The target is an RdRp catalytic domain-containing protein from Piscirickettsiaceae.

Target sequence: MNTLKNILAIFSIALLLSACGDDNATSNSDKVFKITGVFGIKLGDKGQGLPSGYINDNKPFDFTPNTAHKNFNSYTISVTPNTHMIYGIKMTSSSDLSKTSCKEQRDEIVKETLATLGDTSALKVSEDGNQWKIREDNQRSIIIDCELALTPKTRQLVMIVSDTSLSKLSYVEWSKHQDDITKPQ

Starting minibinder: MEVEMILEIDEDYGRIKVEYNLGGVNFEEYHNVSAKDAKKKAAEIVSEVKKKVAKELGIKESDIKLIVLTE

Predicted structure:
Amino acid sequence: MNTLKNILAIFSIALLLSACGDDNATSNSDKVFKITGVFGIKLGDKGQGLPSGYINDNKPFDFTPNTAHKNFNSYTISVTPNTHMIYGIKMTSSSDLSKTSCKEQRDEIVKETLATLGDTSALKVSEDGNQWKIREDNQRSIIIDCELALTPKTRQLVMIVSDTSLSKLSYVEWSKHQDDITKPQ
Amino acid sequence: MEVEMILEIDEDYGRIKVEYNLGGVNFEEYHNVSAKDAKKKAAEIVSEVKKKVAKELGIKESDIKLIVLTE
């Protein structure tokens, strides 16, 4: 028996319910999501260890997962450029997978993700061939996909956990910054 | 300013992905298409996105580098 004796004990892709911090925002900000984050990172938190001030760089930032998953070798966050709020969490595999191997790994991640979420009756779960998408209130989503890689006939497993209200805020912050730096003085 | 777009044409699953970055904000658009129409639909989608990106950045559409990934 030469099975992988590594019980890849099911890495819990830890989708944590946020502690509902006290926010003094409107009732819209009182929403509690099932999709909160992954690998120890929460959507809407402020990114840690980032450069101070407005971030001009368009590159995502690496983070160290609380528990690494065997299928991923890259862990990054995307933040709003002025307020540094995490709007996206992206994990990727190596980019040398076959179509079949990527699909097998994708299906494993999907199974683990659904198990961690538990009751998904309030979520929209869909698959359209290659991509699985889990959506919550048209605001939060988990995408698990086998993307094409640069080398022909290879793919890369990708998992993206994101919040569209925060990505819209990111665009607003960028636009405001462009206006601020182009105003005549 | 470096401006790139990534176009993924996945004829195996009938999908087009367009990825671009505006000032540190990454955008991804997914479009379901038939494999038969994939190249035509991709050209249409890229044209629309290039116009938007060029307008937002104040550059020519020809200044946007397109990286194409296919099977």

Every structure and outcome here comes from computation, not from experiment.

## Mutant 1

Q: With the starting design as the template, are D10S and Y13L predicted to make the binder less effective?

A: Yes, less effective, so the template stays. The binder's Asp10, on the first strand, forms a salt bridge with the target's Arg155, while its loop residue Tyr13 rests against the target's Lys99, Gly129, Asn130 and Arg155. The mutant cannot be placed reliably, perhaps because serine lacks the charge and leucine covers less surface.

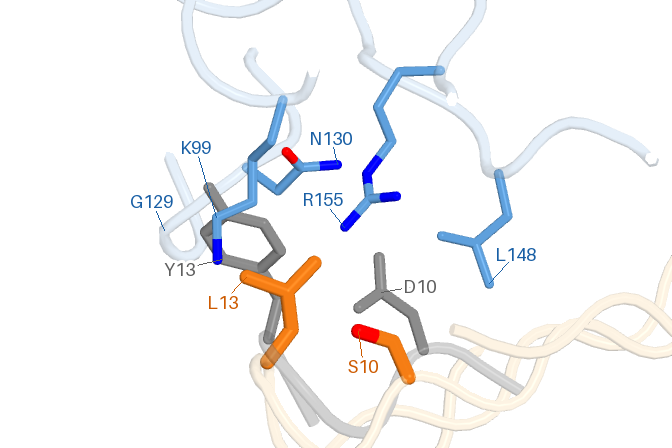
Swaps Y13L and D10S near the target's Lys99, Asn130 and Arg155, with old side chains gray, new ones orange and target residues blue. Throughout, dashed lines are the polar contacts of just the one model drawn; the description keeps to bonds found in a majority of the models.

## Mutant 2

Q: Is the D12Y, E71K mutant predicted to be better, worse or tied?

A: Far worse, and neither swap is kept. In the template, Asp12 in a loop pairs with the target's Lys99, and Glu71 on the last strand with the target's Arg155. Removing one negative charge and reversing the other probably suits this basic patch badly, though no dependable pose confirms it.

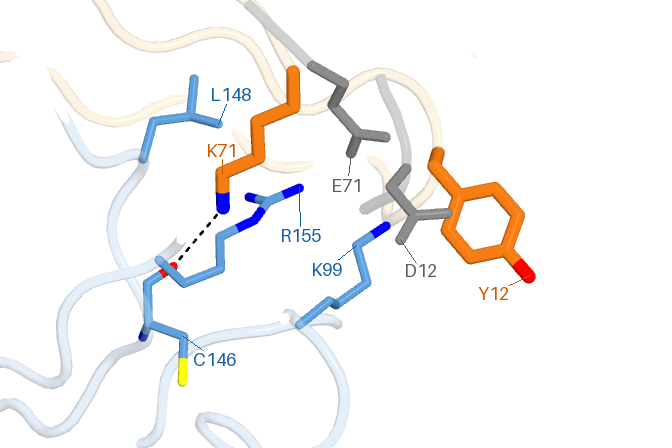
E71K and D12Y, with the target's Lys99, Leu148 and Arg155.

## Mutant 3

Q: Would you expect G23N and E56S to destabilise the complex?

A: Yes, it is likely destabilised, and the template stands. The binder's loop residue Gly23 only grazes the target's Tyr54 and Trp174, and its helix residue Glu56 hydrogen-bonds to the target's Tyr171. Serine may be too short for that bond, or asparagine may strain the loop; the mutant's position is too uncertain to tell.

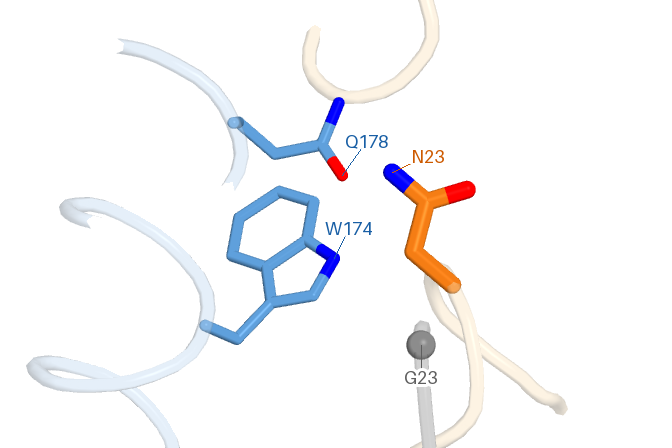
G23N, with the target's Trp174 and Gln178.

## Mutant 4

Q: Do G24E, V25I and F27Y push the predicted affinity up or down?

A: Down, so they are dropped. In the template, Gly24 and Val25 sit in a loop, the valine against the target's Ser170, and Phe27 on the third strand lies against the target's Tyr171. Every swap adds bulk, so crowding is plausible, but no trustworthy pose emerges.

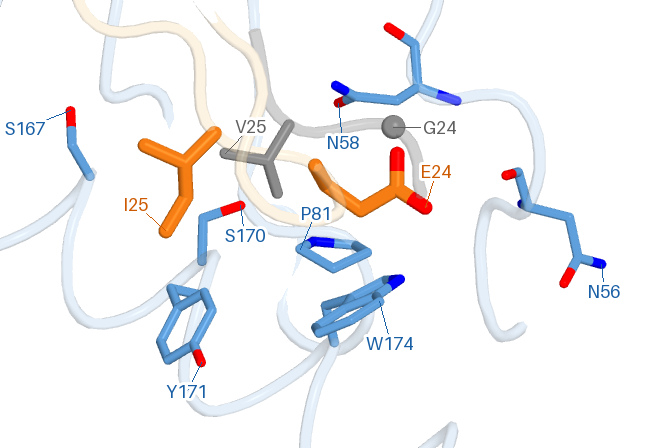
G24E and V25I, with the target's Asn58, Ser167, Ser170 and Tyr171.

## Mutant 5

Q: Where does the E8Q, K50I, L57R mutant stand against the template in predicted binding?

A: Ahead, and it becomes the template. The binder's Glu8, on the first strand, sat close to the like-charged Glu147 of the target. Gln8 hydrogen-bonds to that residue instead, and still lies against the target's Leu148 and bonds to its backbone. On the binder's helix, position 50 makes no lasting contact before or after, and Arg57 gives up leucine's contact with the target's Trp174. Replacing repulsion with a hydrogen bond is the likeliest benefit, though that swap is not tested alone.

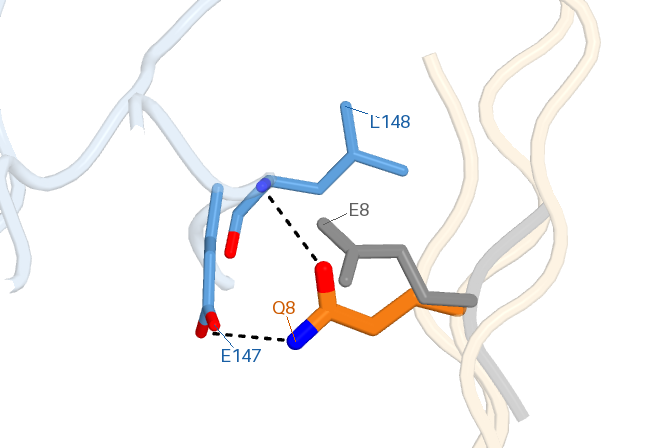
E8Q, with the target's Glu147 and Leu148.

## Mutant 6

Q: Are R15M, E19F, E56D and L69T predicted to make the binder less effective?

A: Yes, far less, and the template is unchanged. The binder's Arg15, on the second strand, pairs with the target's Asp145, and its Leu69, on the last strand, nestles against the target's Leu148 and Leu150. Glu19 and Glu56 of the binder contribute little contact. The mutant finds no convincing placement, plausibly because methionine cannot form the salt bridge and threonine is small and polar for a leucine patch.

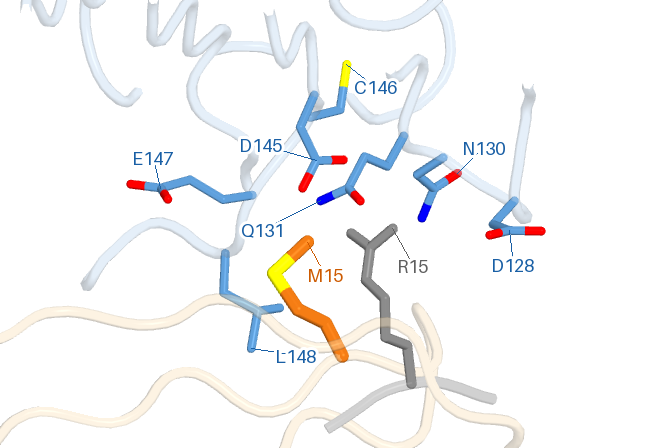
R15M, with the target's Asp128, Asn130 and Asp145.

## Mutant 7

Q: Better, worse or tied: what is the prediction for Q8D, V25T and N26V?

A: Far worse, so none is carried forward. Aspartate at binder position 8 would restore a negative charge beside the target's Glu147. Threonine adds polarity where the binder's Val25 meets the target's Ser167, Ser170 and Tyr171, and valine cannot make the side-chain hydrogen bond from the binder's Asn26 to the target's Ser78. Any of these could matter, as the pose is unresolved.

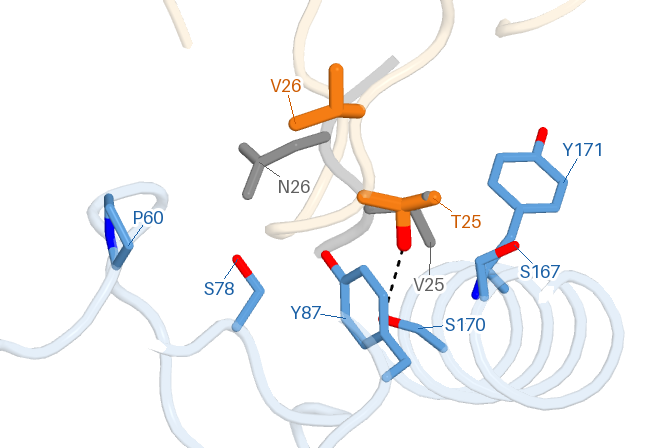
V25T and N26V, with the target's Ser78, Tyr87, Ser170 and Tyr171.

## Mutant 8

Q: Would you expect F27I and E56V to destabilise the complex?

A: No, it is likely much more stable, and this is the new template. Glu56 on the binder's helix only skimmed the target's Trp174, whereas Val56 presses against both Tyr171 and Trp174, aromatic rings that should suit a nonpolar neighbour. The binder's Phe27 had no persistent contact by now, and Ile27 just brushes the target's Ala14. The binder also shifts: its Arg15 gains a salt bridge to the target's Asp128, while its Asn32 loses a hydrogen bond there. The gain may owe something to either swap and to the new pose.

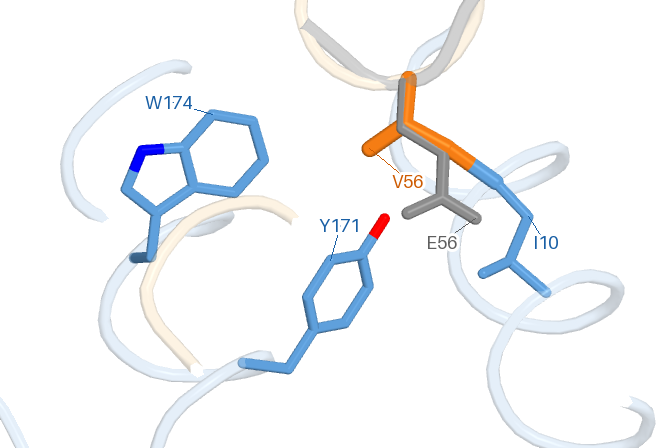
E56V, with the target's Ile10, Tyr171 and Trp174, and the old binder laid onto the new pose.

## Mutant 9

Q: Which way do D10N and E71T move the predicted affinity?

A: Sharply down, and the template stays. The binder's Asp10 and Glu71 each touch the target's Leu148 and pair with its Arg155. Both replacements are neutral, and no reliable pose remains. Since asparagine nearly matches aspartate in shape, lost charge is a reasonable suspect.

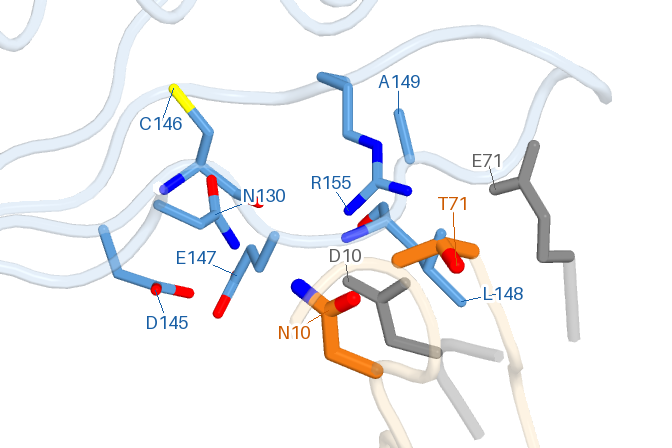
E71T and D10N, with the target's Leu148 and Arg155, and the mutant laid onto the template's pose.

## Mutant 10

Q: How does the N21L, G23V mutant compare with the template in predicted binding?

A: It falls far behind and is discarded. Binder position 21, on the second strand, hardly reaches the target's Asn58 either way. Val23 lies against the target's Tyr171 and Trp174, which glycine only grazed, but the binder's Val56 loses Tyr171 and its Asn26 loses a hydrogen bond to the target's Asn58 backbone. A side chain at 23 may simply displace more useful contacts.

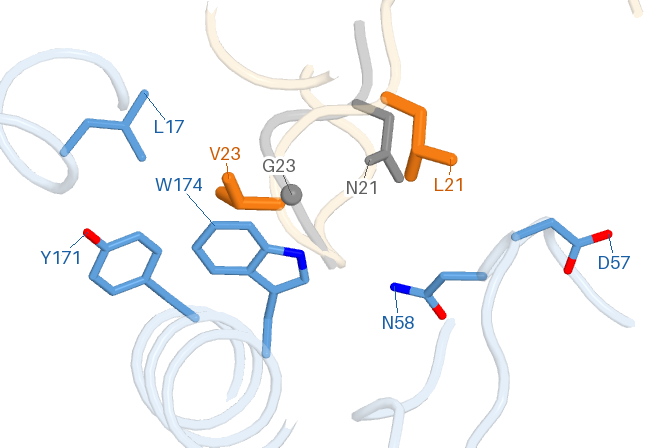
G23V and N21L, with the target's Asn58, Tyr171 and Trp174.

## Mutant 11

Q: Are Y13E, K17I, N26Q and A43E predicted to make the binder less effective?

A: No, more effective, and the mutant takes over as template. The binder's Tyr13 rested on the target's Asn130 and Arg155; Glu13 keeps Asn130 and forms salt bridges with the target's Lys99 and Lys103. On the second strand, Ile17 still touches the target's Glu147, giving up lysine's salt bridge to it but also its repulsion with the target's Lys90. The binder's Gln26 retains only the backbone hydrogen bond to the target's Tyr87, and helix position 43 has no regular contact either way. Better charge matching probably helps, but the swaps share the credit.

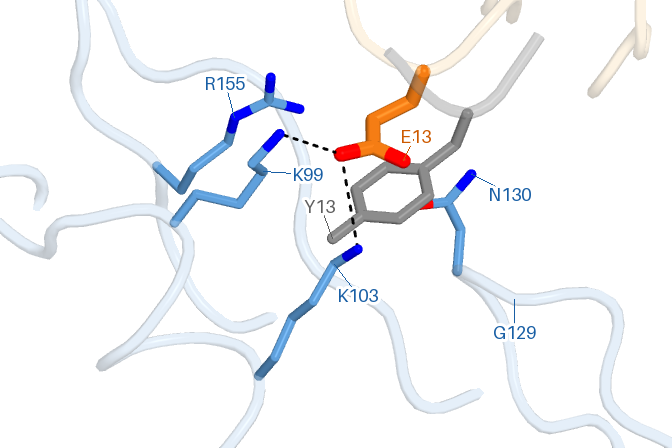
Y13E, with the target's Lys99, Lys103, Asn130 and Arg155.

## Mutant 12

Q: Do D10E, V25I and I27F come out better, worse or tied in the prediction?

A: Far worse, so the template holds. The binder's Glu10 still pairs with the target's Arg155, but its neighbour Asp12 no longer does. Binder Ile25 loses valine's contacts with the target's Leu16 and Tyr87, and Phe27 loses isoleucine's contact with the same Leu16. These sites seem sensitive to size even when chemistry is conserved.

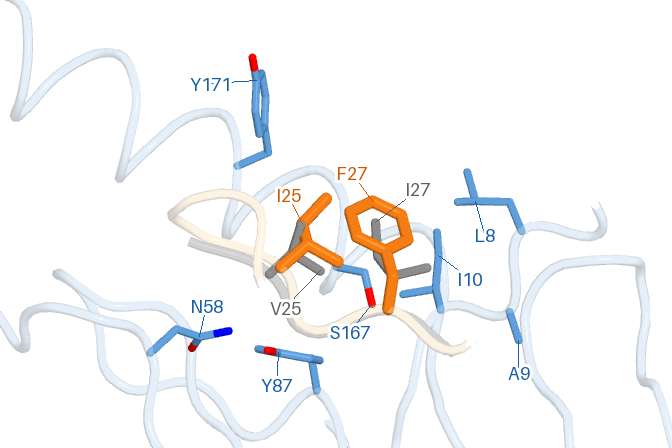
V25I and I27F, with the target's Ala9, Tyr87, Ser167 and Tyr171.

## Mutant 13

Q: Would you expect Q8T, I27V and E29S to destabilise the complex?

A: Yes, it is likely less stable, and the swaps are dropped. The binder's Thr8 still touches the target's Leu148 but lacks glutamine's hydrogen bonds to Glu147 and the Leu148 backbone. Binder Val27 loses the target's Leu16, and position 29 has no stable contact either way. The shorter side chains appear to lack reach.

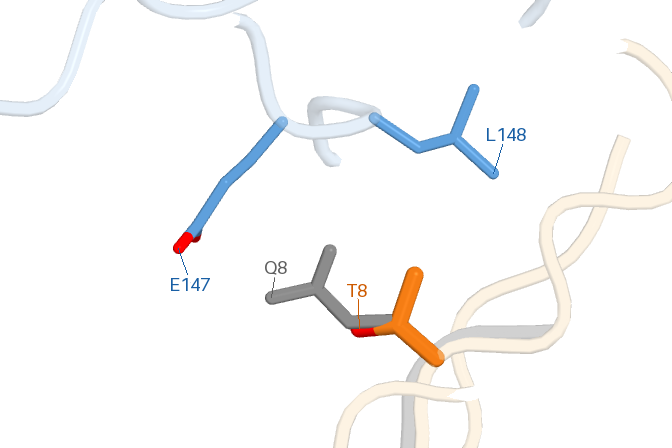
Q8T, with the target's Glu147 and Leu148.

## Mutant 14

Q: Do I17V, E19P and L69F raise or lower the predicted affinity?

A: They lower it greatly, leaving the template in place. The binder's Val17 scarcely reaches the target's Glu147, where isoleucine sat snugly. Pro19 loses glutamate's salt bridge with the target's Lys90 and, lacking a backbone NH, may disrupt the binder's second strand. Binder Phe69 adds the target's Ala149 to Leu148 and Leu150, but the mutant loses despite that wider contact.

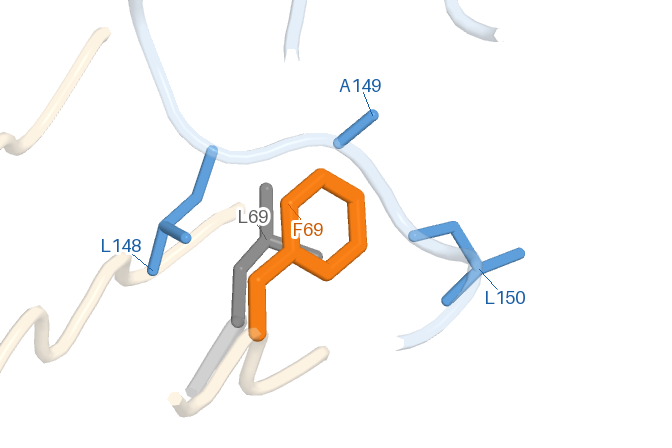
L69F, with the target's Leu148, Ala149 and Leu150.

## Mutant 15

Q: Where does the E28F, S34K mutant stand in predicted binding?

A: About level with the template, which is retained. The binder's Glu28, on the third strand, is attracted by the target's Lys90 but close to its like-charged Glu147. Phe28 exchanges both effects for nonpolar contact with the target's Ile160, apparently an even trade. The binder's loop position 34 stays out of regular contact.

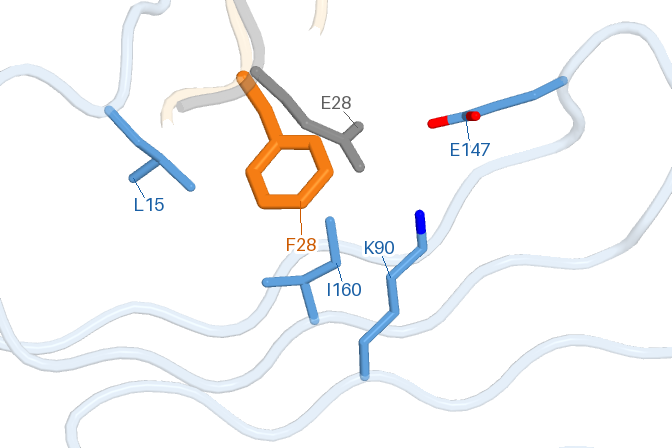
E28F, with the target's Lys90, Glu147 and Ile160.

## Mutant 16

Q: Are E13K, L22F, E28Q and R57A predicted to make the binder less effective?

A: Yes, much less, and none is kept. Lysine at binder position 13 would face the target's Lys99 and Lys103, turning attraction into repulsion. The other swaps enlarge the binder's Leu22 near the target's Tyr171, neutralise its Glu28 near Lys90, and trim its Arg57, which now rests on the target's Trp174. The charge reversal is a likely culprit, but there is no credible pose to check.

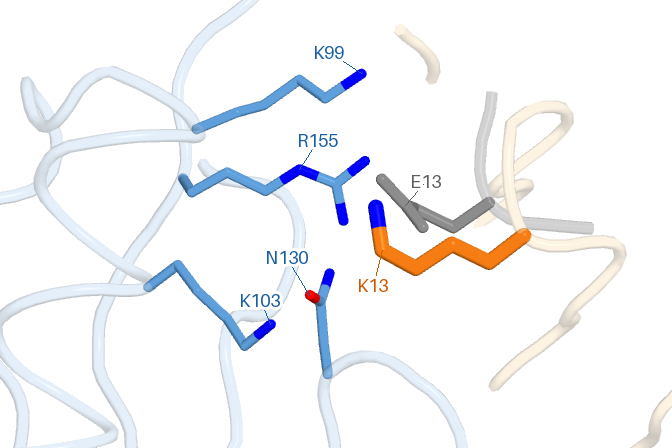
E13K, with the target's Lys99, Lys103 and Asn130.

## Mutant 17

Q: Is the Q8D, E29R, L69V mutant predicted to be better, worse or tied?

A: Far worse, so the template stays. The binder's Asp8 replaces the hydrogen bond to the target's Glu147 with a like-charge encounter, and its Val69 loses the target's Leu148 and Leu150. Binder Arg29 makes new salt bridges with the target's Asp145 and Glu147, but the pose shifts and the binder's Gly24 loses its backbone bond to the target's Ser170. The losses seem to outweigh the new pairing.

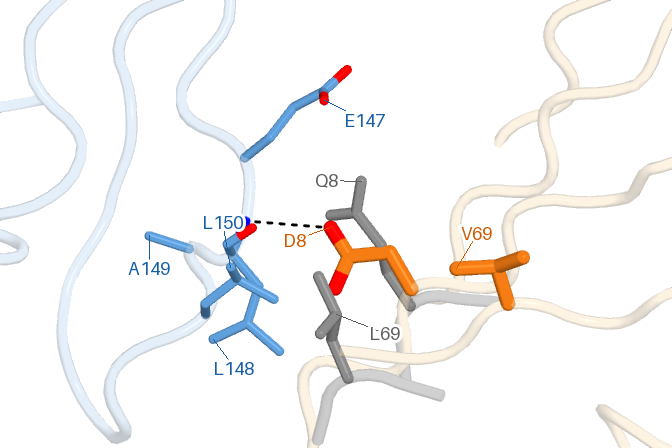
Q8D and L69V, with the target's Glu147, Leu148 and Leu150.

## Mutant 18

Q: Would you expect D10Y, R15A and Y30T to destabilise the complex?

A: Yes, it is likely much less stable, and the swaps are rejected. They remove the charges that pair the binder's Asp10 with the target's Arg155 and the binder's Arg15 with the target's Asp145. Threonine is also probably too short to replace the third strand's Tyr30, which lies on the target's Gln131 and Ile143 and hydrogen-bonds to its Glu147. No secure placement is found.

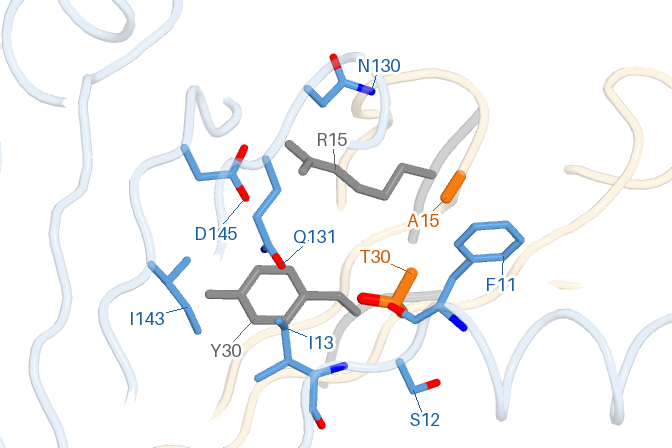
Y30T and R15A, with the target's Gln131, Ile143 and Asp145, and the mutant laid onto the template's pose.

## The final design

The best design is mutant 11, with a confidently modelled interface and far better predicted binding than the start. It carries E8Q, Y13E, K17I, N26Q, F27I, A43E, K50I, E56V and L57R.

Final sequence: MEVEMILQIDEDEGRIIVEYNLGGVQIEEYHNVSAKDAKKKAEEIVSEVIKKVAKVRGIKESDIKLIVLTE

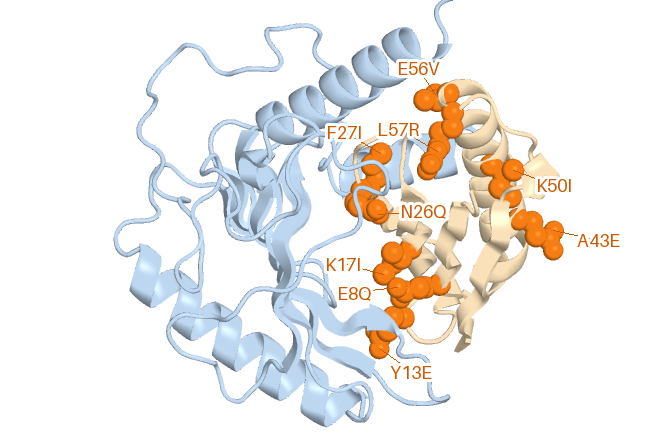
The whole final complex, with the target pale blue, the binder pale orange and side chains that differ from the start as orange spheres.

## What this target wants

Because swaps always come in groups, preferences at single positions are inferences. The predictions favor acidic binder residues at 10, 12 and 13, facing the target's Arg155, Lys99 and Lys103, and retaining Glu71 nearby. At the target's acidic Asp145 and Glu147, they favor the binder's Arg15, a neutral Gln8 long enough to hydrogen-bond, and close contact from Ile17 and Tyr30.

They also favor well-sized nonpolar side chains on the binder: Val56 against the target's Tyr171 and Trp174, Val25 and Ile27 against its Leu16, and Leu69 against its Leu148 and Leu150. Binder position 28 appears to accept glutamate or phenylalanine.

The predictions argue against an acid at binder position 8, lysine at 13 or 71, proline in the second strand, and replacing the loop glycines at 23 and 24. An added contact is of little use if it displaces those already holding the interface.